Shaping a minibinder against a Persicobacter HPt domain

The target was an HPt domain-containing protein from Persicobacter, possibly represented here by just one of its domains. HPt domains are helical modules that typically relay phosphoryl groups in signalling pathways.

Target sequence: MSKLTDLTYLKSVCDGDSSFMTEMIETFLQGTPEIIDQLKVACKNQNWAEVGAVAHKVKPSITFMGIESMKDLILDIEHSGKDARNVEKLLGKIEEFENGCEMAYQELRETIAEINA

The starting binder was a helical miniprotein of 65 residues: MSEKEELLEWVERLASEWGENPVEALEEIRKRPLSDEAIKFLEEQRDKMGLPGKFVILAIIALAR

Predicted starting complex, target first:
């Protein structure tokens, strides 16, 4: 079954500490929705530079959770914002990113339940 | 510049670079010895930071163990 998240990197950083791994995942779950909302608000305000800056800030979170399928999309959003290119499609890309993250949230919550079982 | 200000600037720089070169960021964290006081200060700052600063601080604390 293909998973959206690959926690190999996170496990390496946490050295198998389940409590620390849970805390890292909880930080992603609690913080990322606000960042996505910032992307949407900036995009709707046509603040392309801010879209790029916010997308740049969320990339580490995607890397930590190993969400490889969203990596090209968030890079595309970042570069589209920074270069003010293809901006007419940008809100749709941000919404696609949001949907992918929402699927990842479900997967990560299951992971936390498994870690703490 | 105070040690506390230097630590916060370090966290912010790592947060900016993490998405581009996380292996190098981890190596930099591993190479820098931190006092118990510095670790405690960073723990106090964690809840005040946005992402990705929280991730950086958590990684620093984990690797300091």
């Amino acid at each position: 079954m293909s998973k959206l998240t690959d926690l190999t990197y996170l496990k390496s950083v946490c050295d198998g500490d389940s409590s620390f791994m849970t805390e890292m995942i909880e930080t992603f779950l609690q913080g990322t929705p606000e960042i996505i909302d910032q992307l949407k608000v900036a995009c709707k305000n046509q603040n392309w530079a801010e879209v790029g800056a916010v997308a740049h800030k969320v990339k580490p979170s995607i890397t930590f959770m190993g969400i490889e399928s969203m990596k090209d999309l968030i890079l595309d959003i970042e570069h589209s914002g920074k270069d003010a290119r293809n901006v007419e499609k940008l809100l749709g890309k941000i919404e696609e990113f949001e949907n992918g993250c929402e699927m990842a949230y479900q997967e990560l919550r299951e992971t936390i339940a498994e870690i703490n079982a | 510049m105070s040690e506390k200000e230097e630590l916060l600037e370090w966290v912010e720089r790592l947060a900016s670079e993490w998405g581009e070169n996380p292996v190098e960021a981890l190596e930099e964290i591993r190479k820098r010895p931190l006092s118990d006081e510095a670790i405690k200060f960073l723990e106090e700052q964690r809840d005040k930071m946005g992402l990705p600063g929280k991730f950086v601080i958590l990684a620093i604390i984990a690797l300091a163990r």

The site lay almost entirely on helices of the target. It offered a nonpolar surface that included Y9, V13, F20, M24, F28, P60 and F64, along with polar and charged residues such as E23, T27, H56, K57, K59 and E78. Each mutant was made from the running best, initially the starting binder, and compared with it. All structures and effects described here came from computation, and none was measured by experiment.

1. Per the model, R13K probably did not alter affinity for the target. The binder's R13, in helix 1, had no steady contact with the target, and lysine preserved its positive charge. The new side chain could not be placed with confidence, so the structure offered little explanation. The starting binder remained the running best.

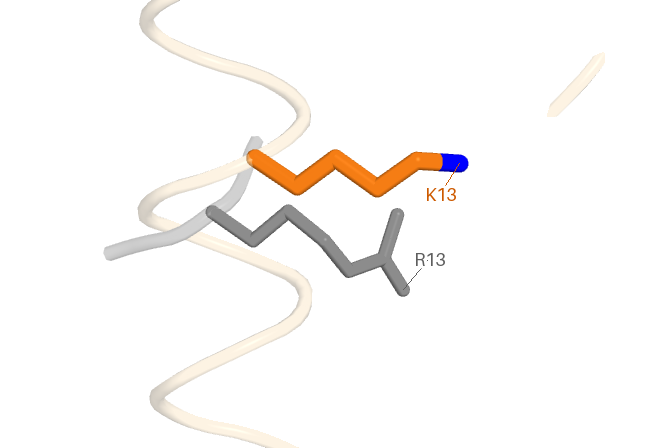
R13K is shown with the old side chain in gray and the new one in orange; target residues, blue in these close-ups, are too distant to be drawn here. In every panel, a dashed line is a polar contact in that particular model; the text follows the consensus of the predictions, so the two can differ.

2. The L26V variant's affinity was estimated to be close to that of the running best. In binder helix 2, leucine had packed against the target's Y9 and V13, whereas the shorter valine reached only Y9. The binder's L63 picked up contact with V13, which may have compensated. The swap was not kept.

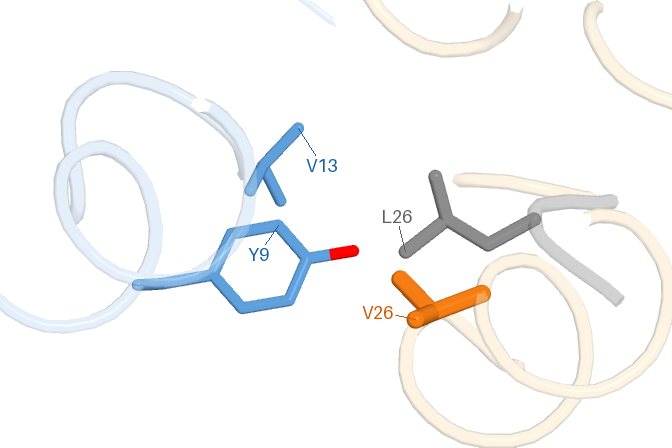
L26V is shown beside the target's Y9 and V13.

3. In this model, S16D+A25P appeared to leave the binder far better at binding the target. In helix 1, S16 had hydrogen-bonded to the target's H56 through its backbone; aspartate kept that bond and added another, as suits a carboxylate facing a histidine. Position 25, in helix 2, made no steady target contact before or after, although proline could have stiffened the start of that helix. Some packing was lost elsewhere, including binder W18 against target Y9. Neither swap was tested alone, so the credit belonged to the pair, which became the running best.

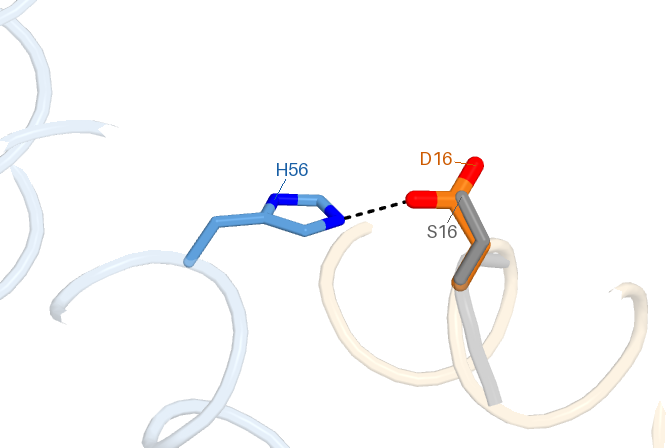
S16D is shown beside the target's H56.

4. Per the model, L58F probably lowered affinity. Leucine and phenylalanine at this helix 4 position both packed against the target's E23 and M24, so the ring gained no new partner. Meanwhile, the binder's F55 lost contact with the target's T27, suggesting that the extra bulk disturbed neighbouring packing. Leucine stayed.

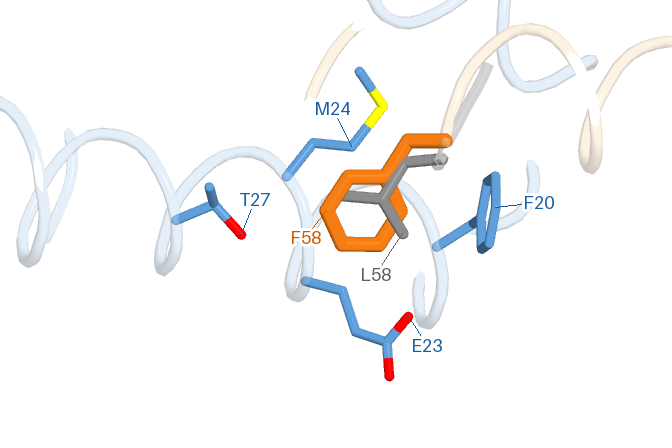
L58F is shown among the target's F20, E23, M24 and T27.

5. The A59I variant's affinity was estimated to be higher than that of the running best. Alanine, in helix 4, had only grazed the target's V13 and M24. Isoleucine packed against both and also reached F20 and F64, apparently filling spare room in a hydrophobic pocket. The binder's P52 gained contact with the target's P60, while binder residues L26, L51 and I61 each gave up some packing. A59I was carried forward.

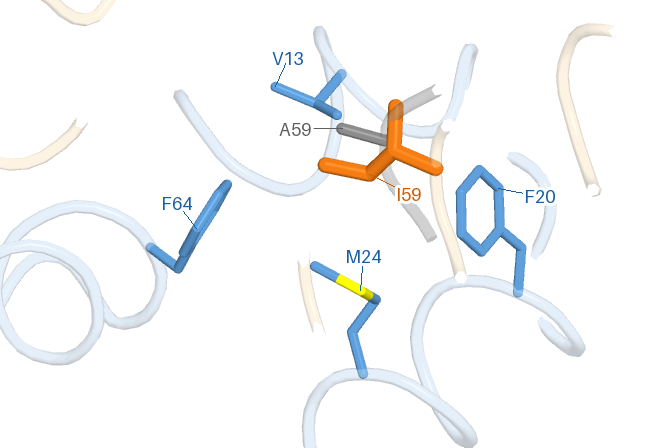
A59I is shown among the target's V13, F20, M24 and F64.

6. In this model, D16E+L58F appeared to leave the binder much worse at binding. Glutamate preserved the hydrogen bond and packing with the target's H56. F58 added the target's F20 to its partners, but the binder's I59 lost that same residue, as though the two competed for it. The salt bridge from binder R46 to target E23 also disappeared. L58F had already been unfavorable on an earlier background, while the longer acid's share remained unknown. Both swaps were dropped.

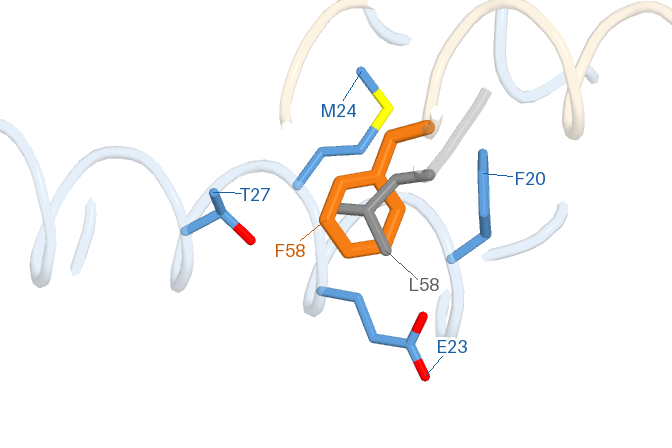
L58F is shown with the target's F20, E23, M24 and T27.

7. Per the model, W18I+P22S probably lowered affinity sharply. In the running best, W18 in helix 1 hydrogen-bonded to the target's Y9 and packed against P60 and F64. Isoleucine kept that packing and added T63, but had no side-chain donor for the bond. In the following binder loop, P22 had offered Y9 both packing and a backbone hydrogen bond, whereas serine made no steady contact. Losing both holds on Y9 plausibly explained the result, though the cost could not be divided between the swaps. Neither was kept.

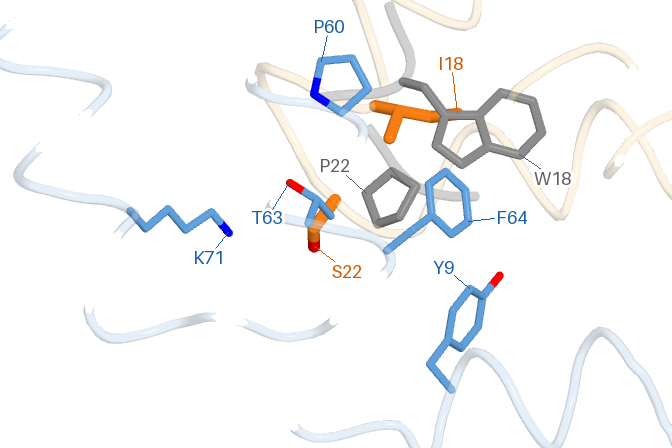
W18I+P22S is shown with the target's Y9, P60, T63, F64 and K71.

8. The R30L variant's affinity was estimated to be far lower than that of the running best. Arginine, in helix 2, had merely brushed the target's S12, and leucine made no steady contact. Elsewhere, the binder's L51 shifted from the target's I35 to T27. These small changes did not account for so large a drop, although a long, polar side chain may have suited this edge of the interface better. Arginine stayed.

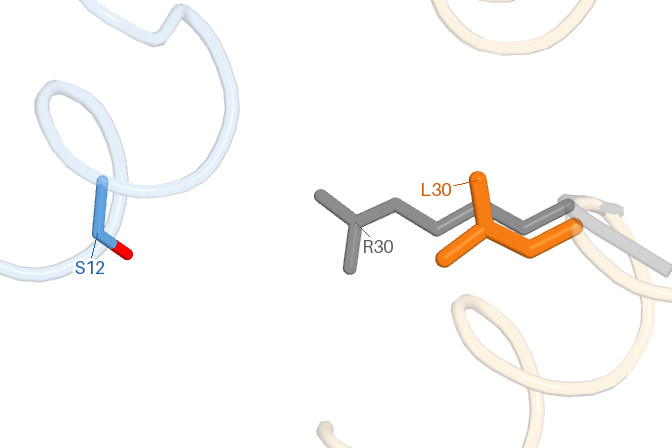
R30L is shown near the target's S12.

9. In this model, F55L appeared to leave the binder worse at binding. From helix 4, phenylalanine had packed against the target's M24, T27, F28, S61 and F64. Leucine reached all of these except F28, suggesting that the full aromatic ring was needed to fill the pocket. The binder's W18 also lost the target's P60, and binder R46 lost its salt bridge. F55 was retained.

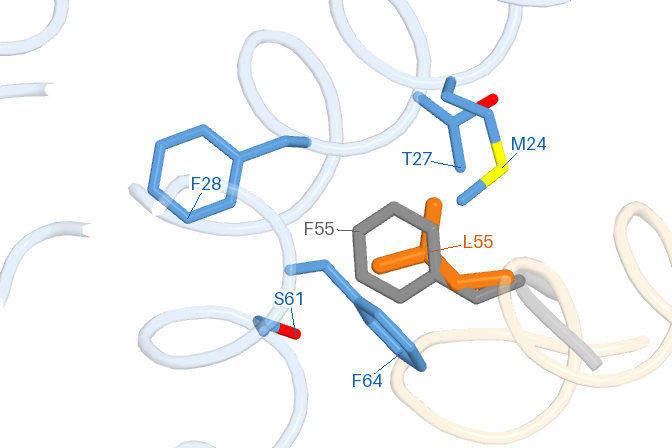
F55L is shown among the target's M24, T27, F28, S61 and F64.

10. Per the model, A15I probably reduced affinity a great deal. Both alanine and isoleucine at this helix 1 position made only glancing contact with the target's P60. The binder's L51 gained the target's T27, and binder R46 lost its salt bridge. The contacts left the size of the drop unexplained; one possibility was that the branched side chain crowded the binder's own helices. The swap was discarded.

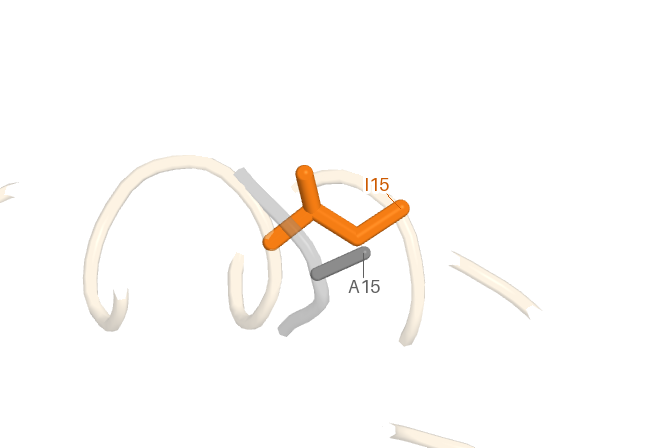
A15I is shown with no target residue close enough to be drawn.

11. The P22A variant's affinity was estimated to be lower than that of the running best. Alanine preserved both the backbone hydrogen bond and the packing with the target's Y9, although the binder's R46 again lost its salt bridge. With the local contacts intact, proline's advantage may have lain in holding the loop in shape. That would also fit the earlier mutant carrying serine here. Proline stayed.

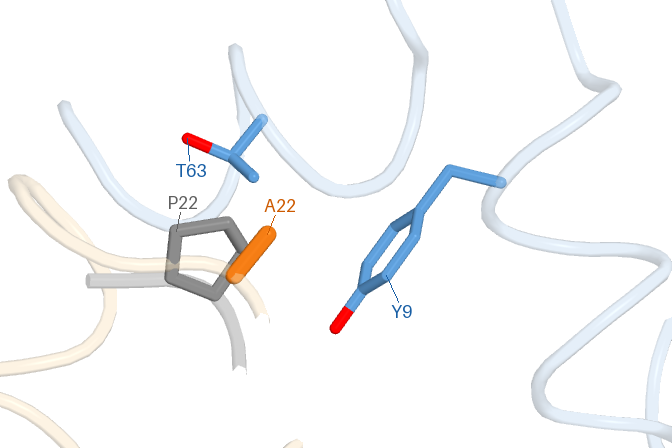
P22A is shown beside the target's Y9 and T63.

12. In this model, E20G appeared to make the binder worse at binding. Glutamate, at the end of helix 1, had formed a salt bridge with the target's K59 while sitting near the like-charged E78. Glycine removed both interactions, and the binder's R46 bridge vanished too. The attraction seemed to have outweighed the repulsion, though glycine may also have loosened the backbone. E20 was kept.

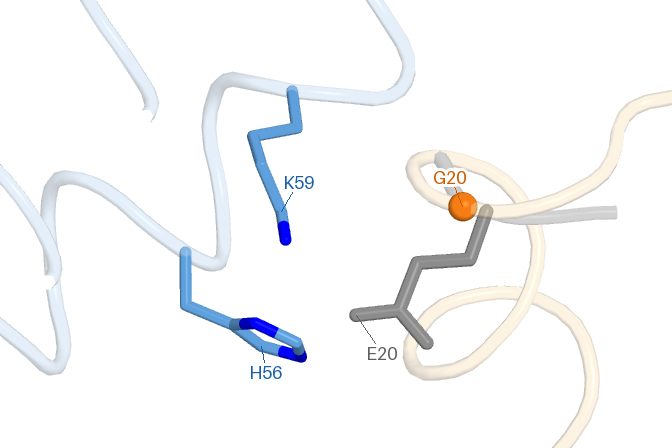
E20G is shown near the target's H56 and K59.

13. Per the model, A15W probably weakened binding greatly. Unlike alanine, tryptophan hydrogen-bonded to the backbone of the target's K57 and packed against P60 and F64. However, the binder's P52 lost its packing on K57 and P60, suggesting that the ring displaced an existing part of the interface. Together with A15I, this pointed to a position with little room for bulk. Alanine remained.

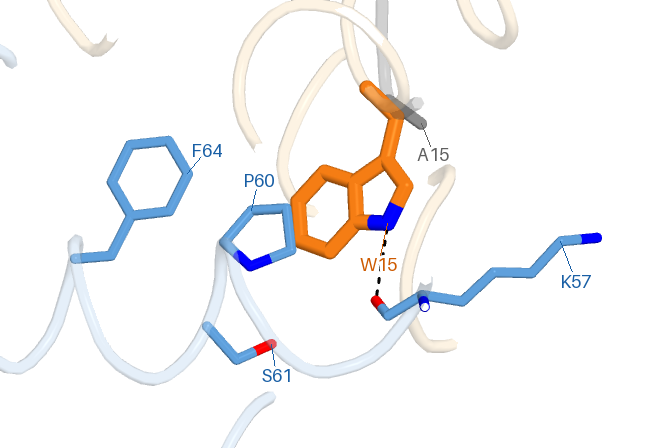
A15W is shown among the target's K57, P60, S61 and F64.

14. The K48N variant's affinity was estimated to be higher than that of the running best. Neither side chain at this helix 3 position contacted the target steadily, so the effect was presumably indirect. The binder's P22 gained packing on the target's T63, its L51 packed on T27, and its R30 hydrogen-bonded to the backbone of V13. Binder R46 lost its salt bridge with target E23 here as well, making that loss a weak explanation for earlier declines. K48N joined the running best.

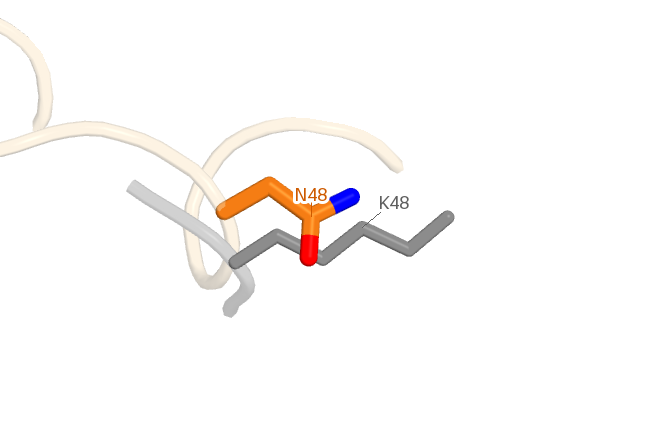
K48N is shown with no target residue near enough to be drawn.

15. In this model, L7A appeared to leave the binder far worse at binding. Position 7, in helix 1, had no steady target contact with either residue, yet the hydrogen bond from binder R30 to the backbone of target V13 was lost. Leucine may have supported the binder's fold and thereby positioned the interface, but the target contacts could not establish that. The swap was rejected.

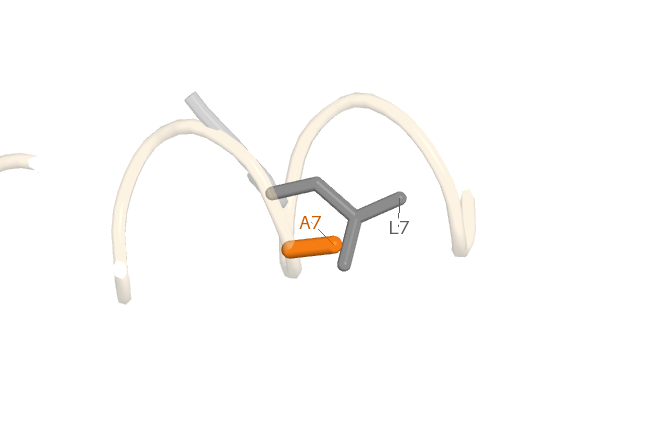
L7A is shown with no target residue within drawing range.

16. Per the model, L51G+R65L probably lowered affinity substantially. L51, in helix 4, had packed against the target's T27 and G31, and the binder's terminal R65 had formed a salt bridge with E23. Glycine offers no side chain for packing and tends to destabilize helices, while leucine cannot pair with an acid. Neither new residue could be placed reliably, so these explanations remained tentative and the effects inseparable. Both swaps were dropped.

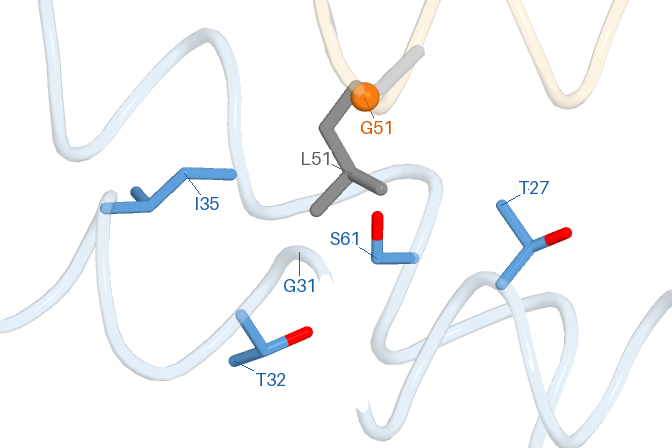
L51G is shown with the target's T27, G31, T32, I35 and S61.

17. The R65H variant's affinity was estimated to be about the same as that of the running best. Histidine at the binder's tail lost the salt bridge to the target's E23 and made no other steady contact. That bridge therefore seemed to contribute little. This cast more suspicion on L51G in the previous mutant, although leucine at position 65 was never tested alone. The running best was unchanged.

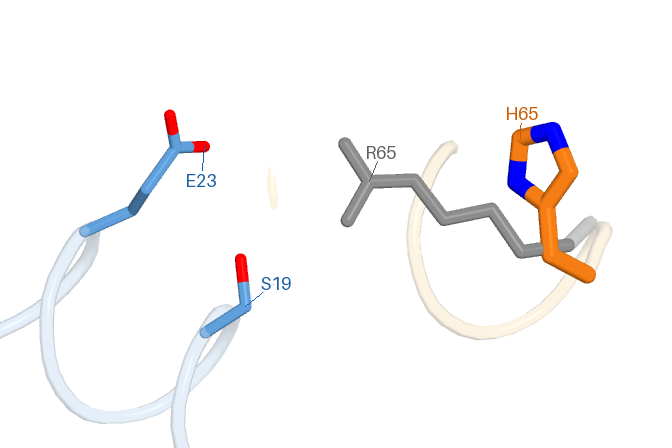
R65H is shown near the target's S19 and E23.

18. In this model, P52A+I59Q appeared to leave the binder much worse at binding. In helix 4, alanine kept P52's contact with the target's P60 but lost K57. Glutamine kept only F64 of I59's hydrophobic partners and hydrogen-bonded to the target's Y9, while the binder's W18 and P22 lost their holds on that tyrosine. A polar amide plausibly suited the pocket poorly and disrupted the arrangement around Y9, though P52A may have contributed. New contacts elsewhere, including the restored bridge from binder R46, did not compensate. Neither swap was kept.

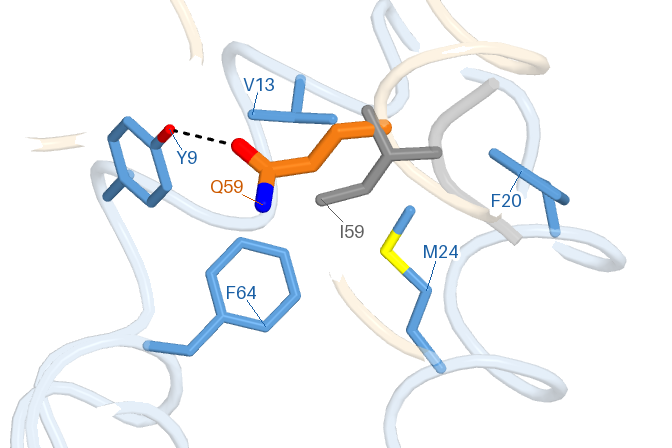
I59Q is shown among the target's Y9, V13, F20, M24 and F64.

The overall best design carried S16D+A25P+K48N+A59I. It was predicted to bind far better than the starting binder, with a confidently modelled interface.

Final sequence: MSEKEELLEWVERLADEWGENPVEPLEEIRKRPLSDEAIKFLEEQRDNMGLPGKFVILIIIALAR

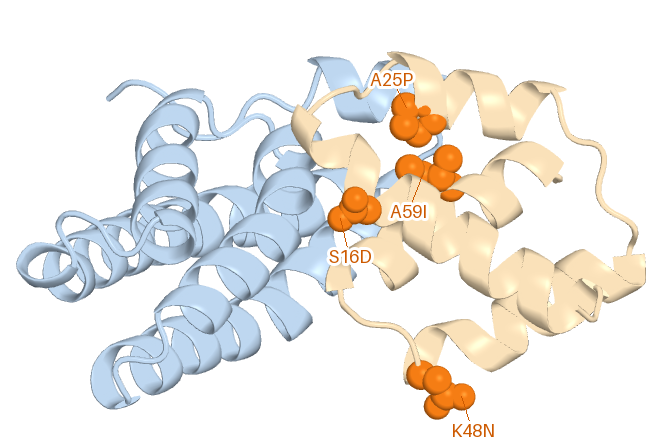
The whole final complex is shown with the target in pale blue, the binder in pale orange and the side chains that differ from the start as orange spheres.

The predictions favored a binder whose helix 4 closely fitted the target's hydrophobic surface. That meant an aromatic ring at binder position 55 reaching the target's F28, a branched hydrophobe at 59 packing among V13, F20, M24 and F64, and leucine rather than phenylalanine at 58. The binder's L51 and P52 extended this packing, although they were only ever changed in paired swaps.

Around that core, the favored design held the target's Y9 with a tryptophan at binder position 18 and a loop proline at 22. Acids at binder positions 16 and 20 met the target's H56 and K59, and arginine at 30 reached the backbone of V13. Salt bridges to the target's E23 appeared dispensable. Away from the interface, the predictions favored leucine at binder position 7, asparagine at 48 and, together with D16, proline at 25. They argued against bulk at position 15, a nonpolar replacement at 30, probably a polar side chain at 59, and new contacts gained at the expense of established ones.